User: The target is thioredoxin-dependent peroxiredoxin from Gammaproteobacteria.

Target sequence: MRRLLTLIALCFATASAWAAGPNVGDQAPDFHLQDQKGDWHTLETHKGQWLVLYFYPKDFTAGCTTEVCTYRDDTAKLHKAGAVVLGVSLDDVKSHKEFAEKYHVPFPLLSDADSAVAVKYDVLTTTPTGQKYARRETFLVDPSGKIVKVYKDVDPEKNSGQVLADIASLKKGA

Starting binder: SEFLERKIAEHRLFVYLLRLAEEEFERLVREGELSKKEIREFRKILKMLREMAKEMREELKLMIKQEAQ

In silico complex, binder last:
């Protein structure tokens, strides 16, 4: 009895480690995704700069539209701070192209249509009916490729400003 | 990648521990050390853990495919 309970408990502990997303201090999981222009992006493509990797549920929804427009309006400030912005959702390249054209998005929107990157970053939600979407979470990655901040309760209107302030703070405290 | 290697190791460990748990459960059933209720409850738990292993394997396939591109 005790041995069986111990083995089951160890299975649950291992499952918890599996489900644990990347944390502050970890190397960011790599990715290989196309943007709205069909161009490929990897983590390595963007090393040497601060990387703002923000996940969002779906193109053309109110919260996601607010978020993309806020990052758009802050793009020049982020670039001046030495940062690039990448948005990621499960939408396809065509949807991202239409979304970026409508709202004049100047940064890449990456298509994670098979959800593999959302799984790596532990932001995937699957509904009881089997529908999948990426949660609204942001990862700030430093120039070495290390995650230095994770934002899990993202306010679409405020997150780009939070990220700007955090980059400034991290550079000063380095 | 270090991330992928860690996930592979976690999946292998989970599958190994699950195999040991299933073997220990079968031993306890053979030796008459479990009530009918306990047998039913542990079968439910082990089935759930097998489903979790299957999901881990499918996720791992996606991660490997992503990295191979």
């Amino acid at each position: 009895m005790r041995r069986l309970l111990t083995l089951i408990a160890l299975c649950f502990a291992t499952a918890s480690a599996w489900a644990a997303g990347p944390n502050v201090g970890d190397q960011a999981p790599d990715f290989h995704l196309q943007d709205q222009k069909g161009d490929w992006h990897t983590l390595e493509t963007h090393k040497g700069q601060w990387l703002v990797l923000y996940f969002y549920p779906k193109d053309f929804t109110a919260g996601c539209t607010t978020e993309v427009c806020t990052y758009r309006d802050d793009t020049a400030k982020l670039h001046k701070a030495g940062a690039v912005v990448l948005g990621v959702s499960l939408d396809d390249v065509k949807s991202h192209k239409e979304f970026a054209e409508k709202y004049h998005v100047p940064f890449p929107l990456l298509s994670d249509a098979d959800s593999a990157v959302a799984v790596k970053y532990d932001v995937l939600t699957t509904t009881p009916t089997g529908q999948k979407y990426a949660r609204r979470e942001t990862f700030l990655v430093d120039p070495s490729g290390k995650i230095v901040k994770v934002y899990k309760d993202v306010d679409p209107e405020k997150n780009s400003g939070q990220v700007l302030a955090d980059i400034a703070s991290l550079k000063k405290g380095a | 990648s270090e991330f992928l290697e860690r996930k592979i190791a976690e999946h292998r460990l989970f599958v190994y521990l699950l195999r040991l748990a299933e073997e220990e459960f079968e031993r306890l059933v053979r030796e008459g050390e479990l009530s009918k209720k306990e047998i039913r409850e542990f079968r439910k738990i082990l089935k759930m853990l097998r489903e979790m292993a299957k999901e881990m394997r499918e996720e791992l396939k996606l991660m490997i495919k992503q990295e191979a591109q």

All structures and binding outcomes here are computed predictions, not measurements.

Where does F14H/L17R/M56Q stand relative to the parent sequence?

Expert: Far behind in predicted binding, so the parent stays. The binder's F14 and L17 lie against the target's N-terminal helix at L10, C11, T14 and A15, while M56 meets target A15 and W18. The mutant has no reliable pose. Putting polar or charged groups on this greasy surface may be costly, but no single swap can be blamed.

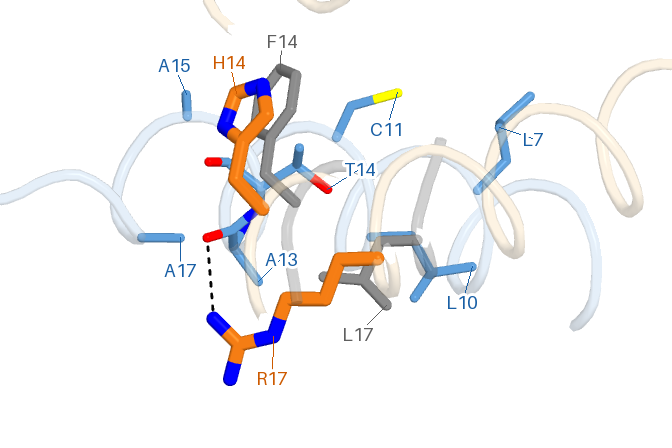
L17R and F14H near target L10, C11, T14 and A15, with old side chains gray, new ones orange and target residues blue. Dashes in these pictures mark polar contacts in a single prediction; only those that persist from model to model count as bonds in the text.

User: What would you expect E10Q/F14H/L62I to do to binding strength?

Expert: Probably nothing, so it is not kept. In the binder's first helix, Q10 still touches target A17 and W18, while H14 gives up target A15 but hydrogen-bonds to T14 and the C11 backbone. In the second helix, I62 keeps target A116. Histidine at 14 can evidently be accommodated.

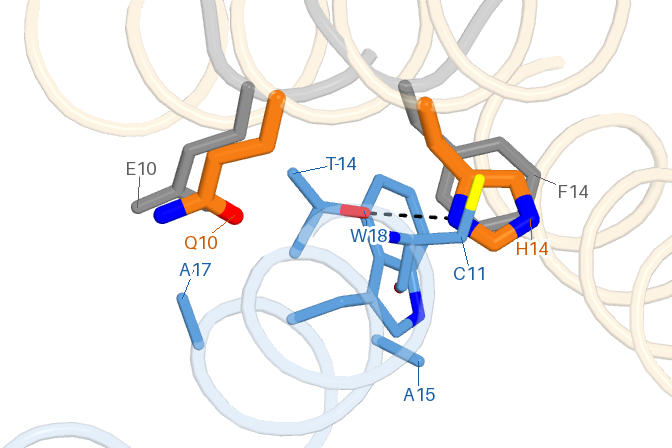
F14H and E10Q beside target C11, T14, A17 and W18.

User: How does L20F/I45V/L62P alter recognition of the target?

Expert: Predicted recognition is unchanged, and the parent stays. The binder's larger F20 and smaller V45 keep target L7 and I8, respectively. Binder P62 retains target A116 and adds D114. Proline usually strains a helix, but may be tolerated this near the chain's end.

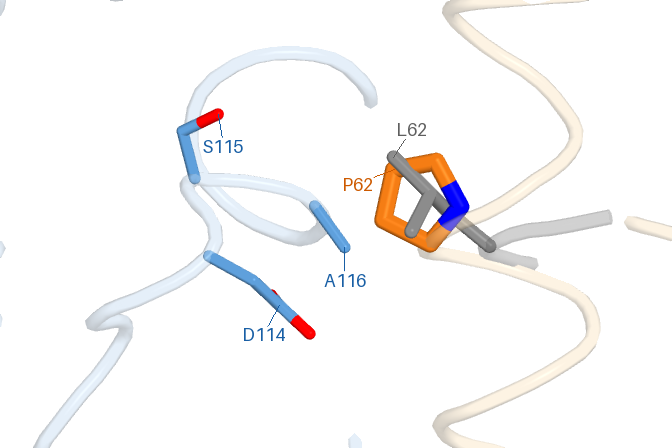
L62P beside target D114, S115 and A116.

User: What happens to binding with F42V/L62M/Q69D?

Expert: It is roughly unchanged in the model, so nothing carries forward. Binder F42, in the second helix, spans target M1, L4, L5 and I8, whereas valine reaches only L4. Binder M62 keeps target A116, and the backbone of the terminal D69 hydrogen-bonds to target H32. The contacts don't explain why the lost packing costs so little.

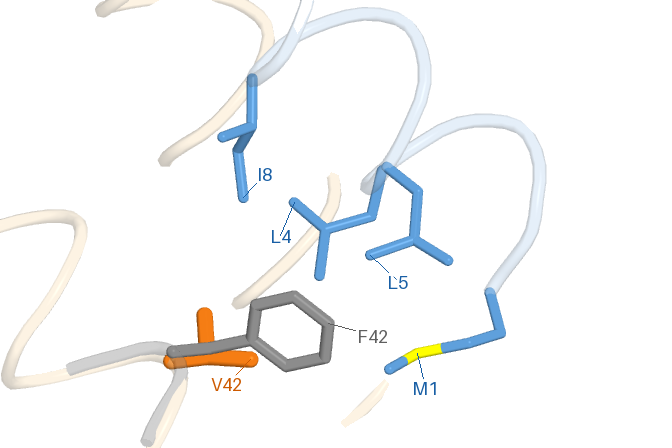
F42V beside target M1, L4, L5 and I8.

User: Tell me what L28M/L62I does to affinity.

Expert: Predicted affinity holds steady, and the parent remains. Binder M28, late in the first helix, keeps target L4 and adds M1, while I62 meets target A116 as leucine does. Both swaps preserve hydrophobic character, which may be why little changes.

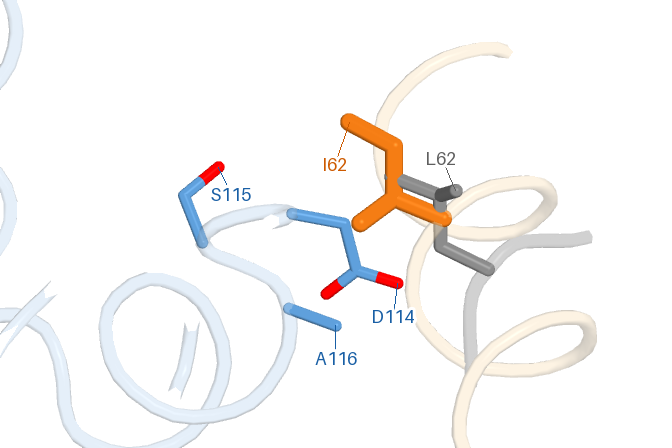
L62I beside target D114, S115 and A116.

User: Where does H11D/L13F/Q69N stand against the parent?

Expert: Level in predicted binding, so it is set aside. Binder position 11 only grazes target W18 either way, and F13 makes less contact with target T14 than leucine does. Binder N69 gains a backbone hydrogen bond to target H32. These positions appear peripheral in this pose.

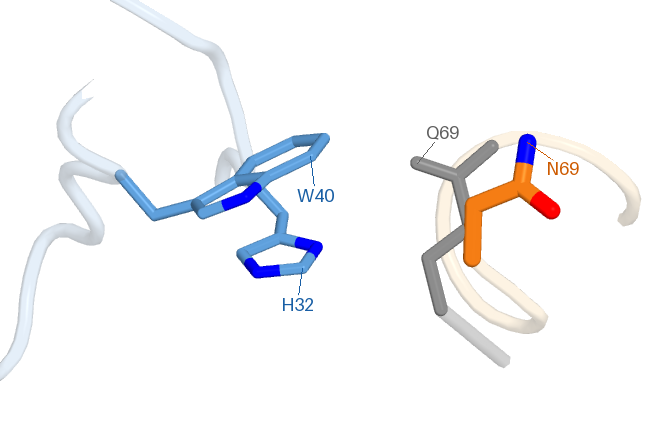
Q69N near target H32 and W40.

User: What would you expect from M52S/E59R?

Expert: Probably no change in binding strength, so the parent stays. In the binder's second helix, S52 loses methionine's faint contact with target A15. R59 gives up glutamate's hydrogen bond to target W18, but lies against W18 and V119. Binder K7 also gains hydrogen bonds with target W18 and A20, perhaps compensating.

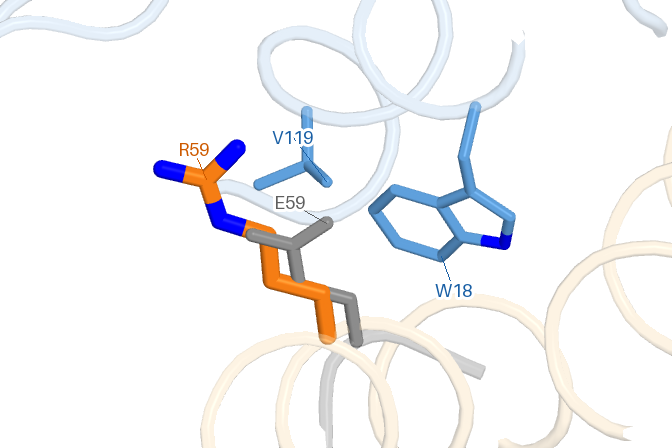
E59R beside target W18 and V119.

User: How does L17V/F25R alter recognition?

Expert: It is predicted to be unchanged, so neither swap is kept. Binder V17 keeps target L10 and adds L7 and C11, remaining a nonpolar partner for that helix. Binder R25 touches target L4 as phenylalanine does, plausibly through the hydrocarbon part of its side chain.

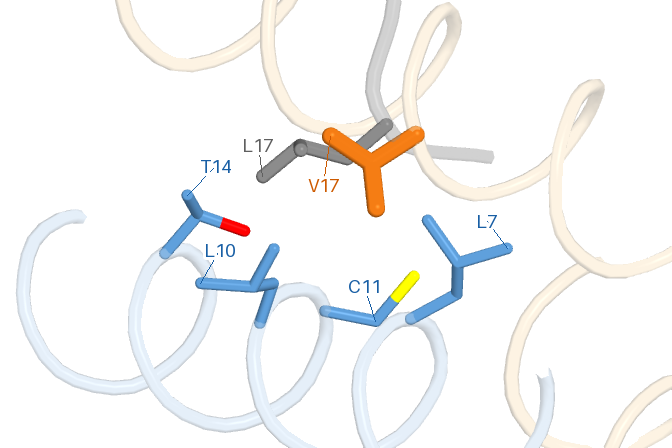
L17V among target L7, L10, C11 and T14.

User: What happens if we go with L34Q/L49N?

Expert: Little happens to modelled binding, and the parent stands. Q34, in the binder's loop, still meets target M1. In the second helix, L49 covers target I8, C11 and F12, but asparagine only brushes C11. Binder M52 settles onto target A15, though that hardly explains the tolerance.

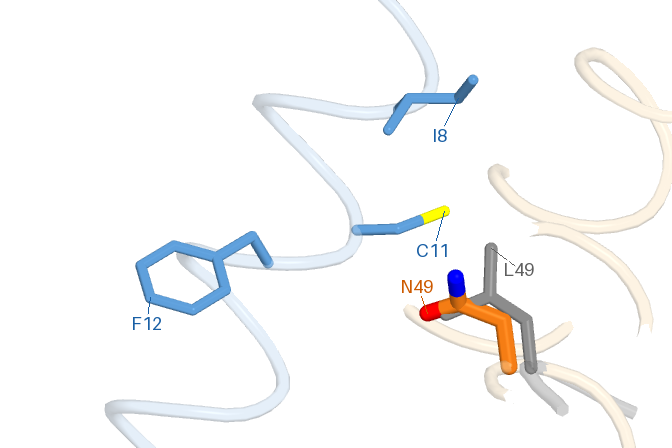
L49N near target I8, C11 and F12.

User: What does K7R/L20A do to affinity?

Expert: It leaves predicted affinity where it is, so we keep the parent. Binder R7, another long hydrogen-bond donor, rests on target W18 and bonds to its backbone just as lysine does. Binder A20 still touches target L7, suggesting that bulk is unnecessary there.

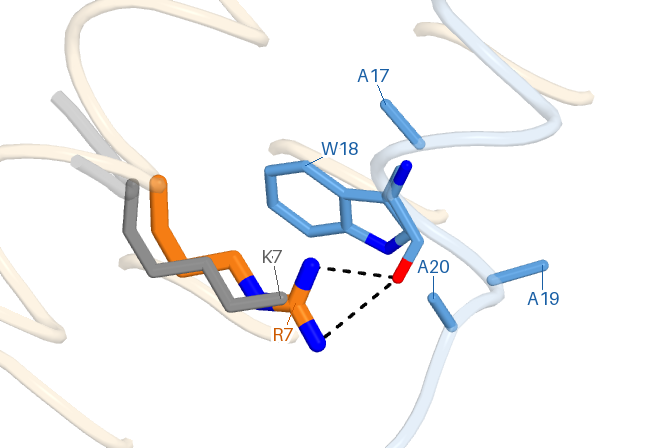
K7R beside target A17, W18, A19 and A20.

User: Where does E24H/E59K stand relative to the parent?

Expert: Ahead in predicted binding, and it becomes the parent sequence. H24, in the binder's first helix, keeps glutamate's contacts with target R3 and L4. Binder K59 loses the hydrogen bond to target W18 but lies along W18 and V119. Binder K7 gains hydrogen bonds with target W18 and A20, and binder A21 reaches target L7.

The mutant with E59R makes similar changes around W18 without benefit. The gain could therefore reflect histidine at 24 or a preference for lysine at 59, but neither is tested alone.

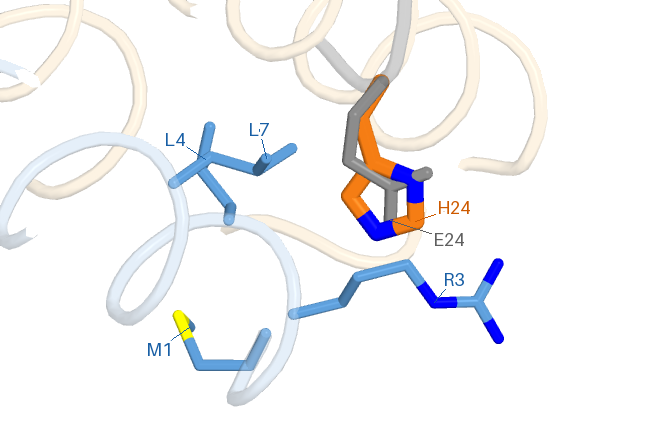
E24H near target M1, R3, L4 and L7.

User: What would you expect L13K/L20N to do to binding strength?

Expert: Probably nothing, so the E24H/E59K parent stays. Binder K13 and N20 keep the leucines' contacts with target T14 and L7, respectively. Position 20 has now accepted large, small and polar side chains, suggesting an undemanding site.

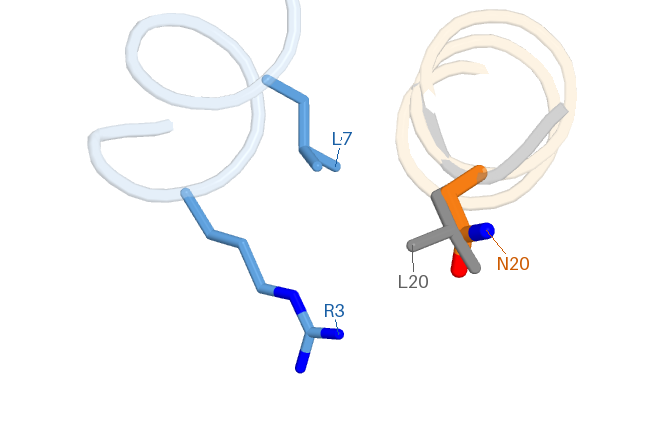
L20N near target R3 and L7.

User: How does M56Q/L62I/Q66S alter recognition?

Expert: Predicted recognition improves, and all three second-helix swaps carry forward. Binder Q56 keeps target W18 but releases A15. In this parent, binder L62 only skims the target, whereas I62 sits against its helical A116 and V119. Binder Q66 hydrogen-bonds to target K120 and the H32 backbone, while the shorter serine bonds to the loop residue D114 instead.

The binder's tail may fit better this way. L62I appears in earlier mutants without a gain, so the benefit may depend on its companions or the new parent.

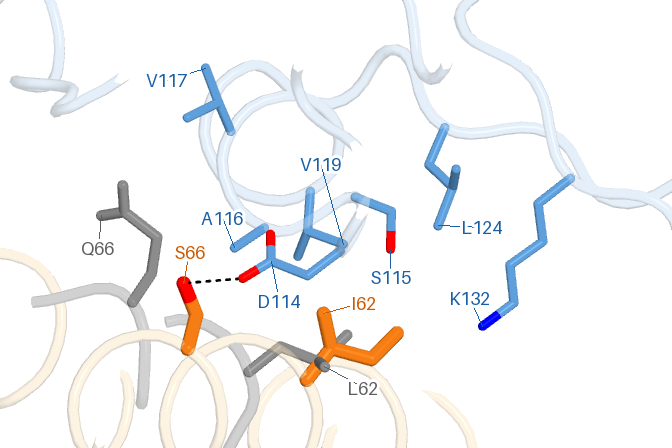
Q66S and L62I near target D114, A116 and V119.

User: What happens to binding with F14H/L46F?

Expert: It is predicted to improve, giving a new parent sequence. Binder F14 touches target C11 and A15, whereas H14 rests on target T14 and hydrogen-bonds to its backbone. In the binder's second helix, L46 has no lasting contact, but phenylalanine reaches target C11. The pose shifts, with binder K7 and E10 now bonding to the target's A19 backbone.

One ring may take over C11 while the other supplies a polar contact, though neither swap is isolated. With F14H and M56Q both accommodated, L17R becomes the likeliest cause of the first mutant's large drop, albeit on a different background.

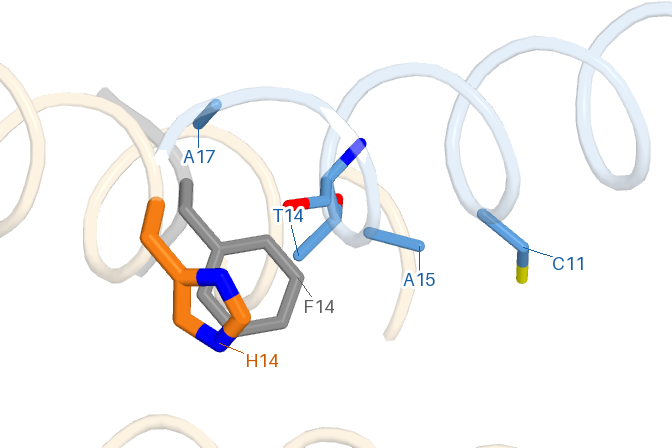
F14H beside target C11, T14, A15 and A17.

User: Tell me what E31W/I62H/S66Y does to affinity.

Expert: It sharply lowers predicted affinity, so the parent stays. The swaps remove binder E31's salt bridge with target R3, I62's nonpolar contact with target A116 and V119, and S66's hydroxyl bond to target D114. The new rings may crowd these sites, but with no dependable pose, their separate effects are unknown.

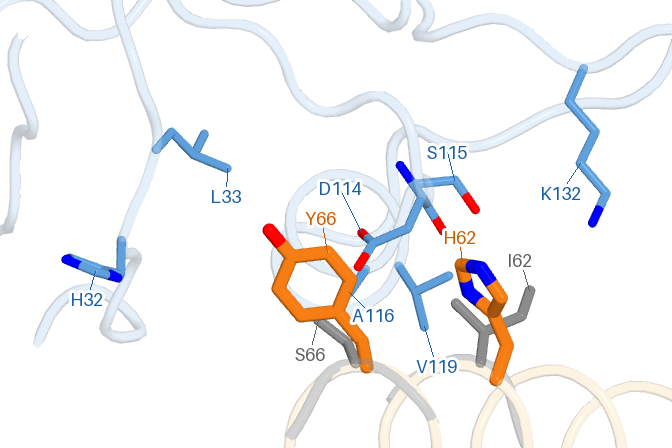
S66Y and I62H, overlaid on the parent's pose, near target D114, A116 and V119.

User: Which design is best overall?

Expert: The one carrying F14H/E24H/L46F/M56Q/E59K/I62 in place of L62/Q66S, or in order of adoption, E24H/E59K, M56Q/L62I/Q66S and F14H/L46F. It is predicted to bind far better than the start, with a confidently modelled interface.

Final binder: SEFLERKIAEHRLHVYLLRLAEEHFERLVREGELSKKEIREFRKIFKMLREMAKEQREKLKIMIKSEAQ

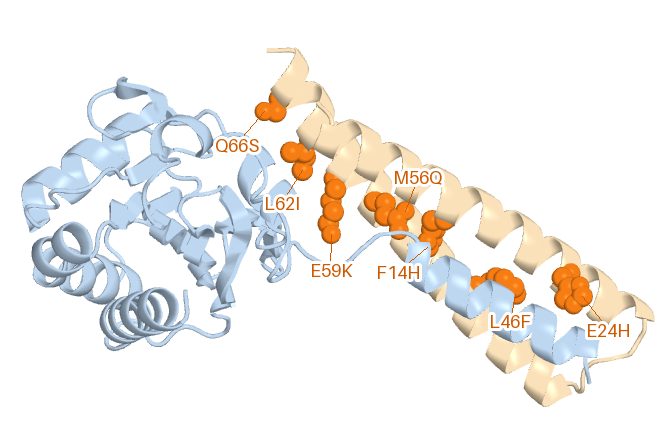
The final complex, with the target pale blue, the binder pale orange and side chains that differ from the start as orange spheres.

User: What does this target want from a binder?

Expert: The predictions favor a largely hydrophobic face along the target's N-terminal helix, from L4 to A15, supplied by binder L17, F25, L28, F42, F46 and L49. Several of these tolerate substitution in the starting pose. Binder H14 and H24 add rings that hydrogen-bond to the target's backbone, and binder E31 pairs with target R3.

Target W18 suits long side chains at binder positions 7, 10, 56, 59 and 60, with K59 also forming a salt bridge to target D122. Further along, the favored pairing is nonpolar I62 against target A116 and V119, with a small hydrogen-bonding S66 facing target D114.

The combinations to avoid are arginine at binder position 17 amid other polar swaps, and bulky rings at 31, 62 and 66 together. Because every mutant bundles swaps, these preferences are firmer for combinations than for individual residues.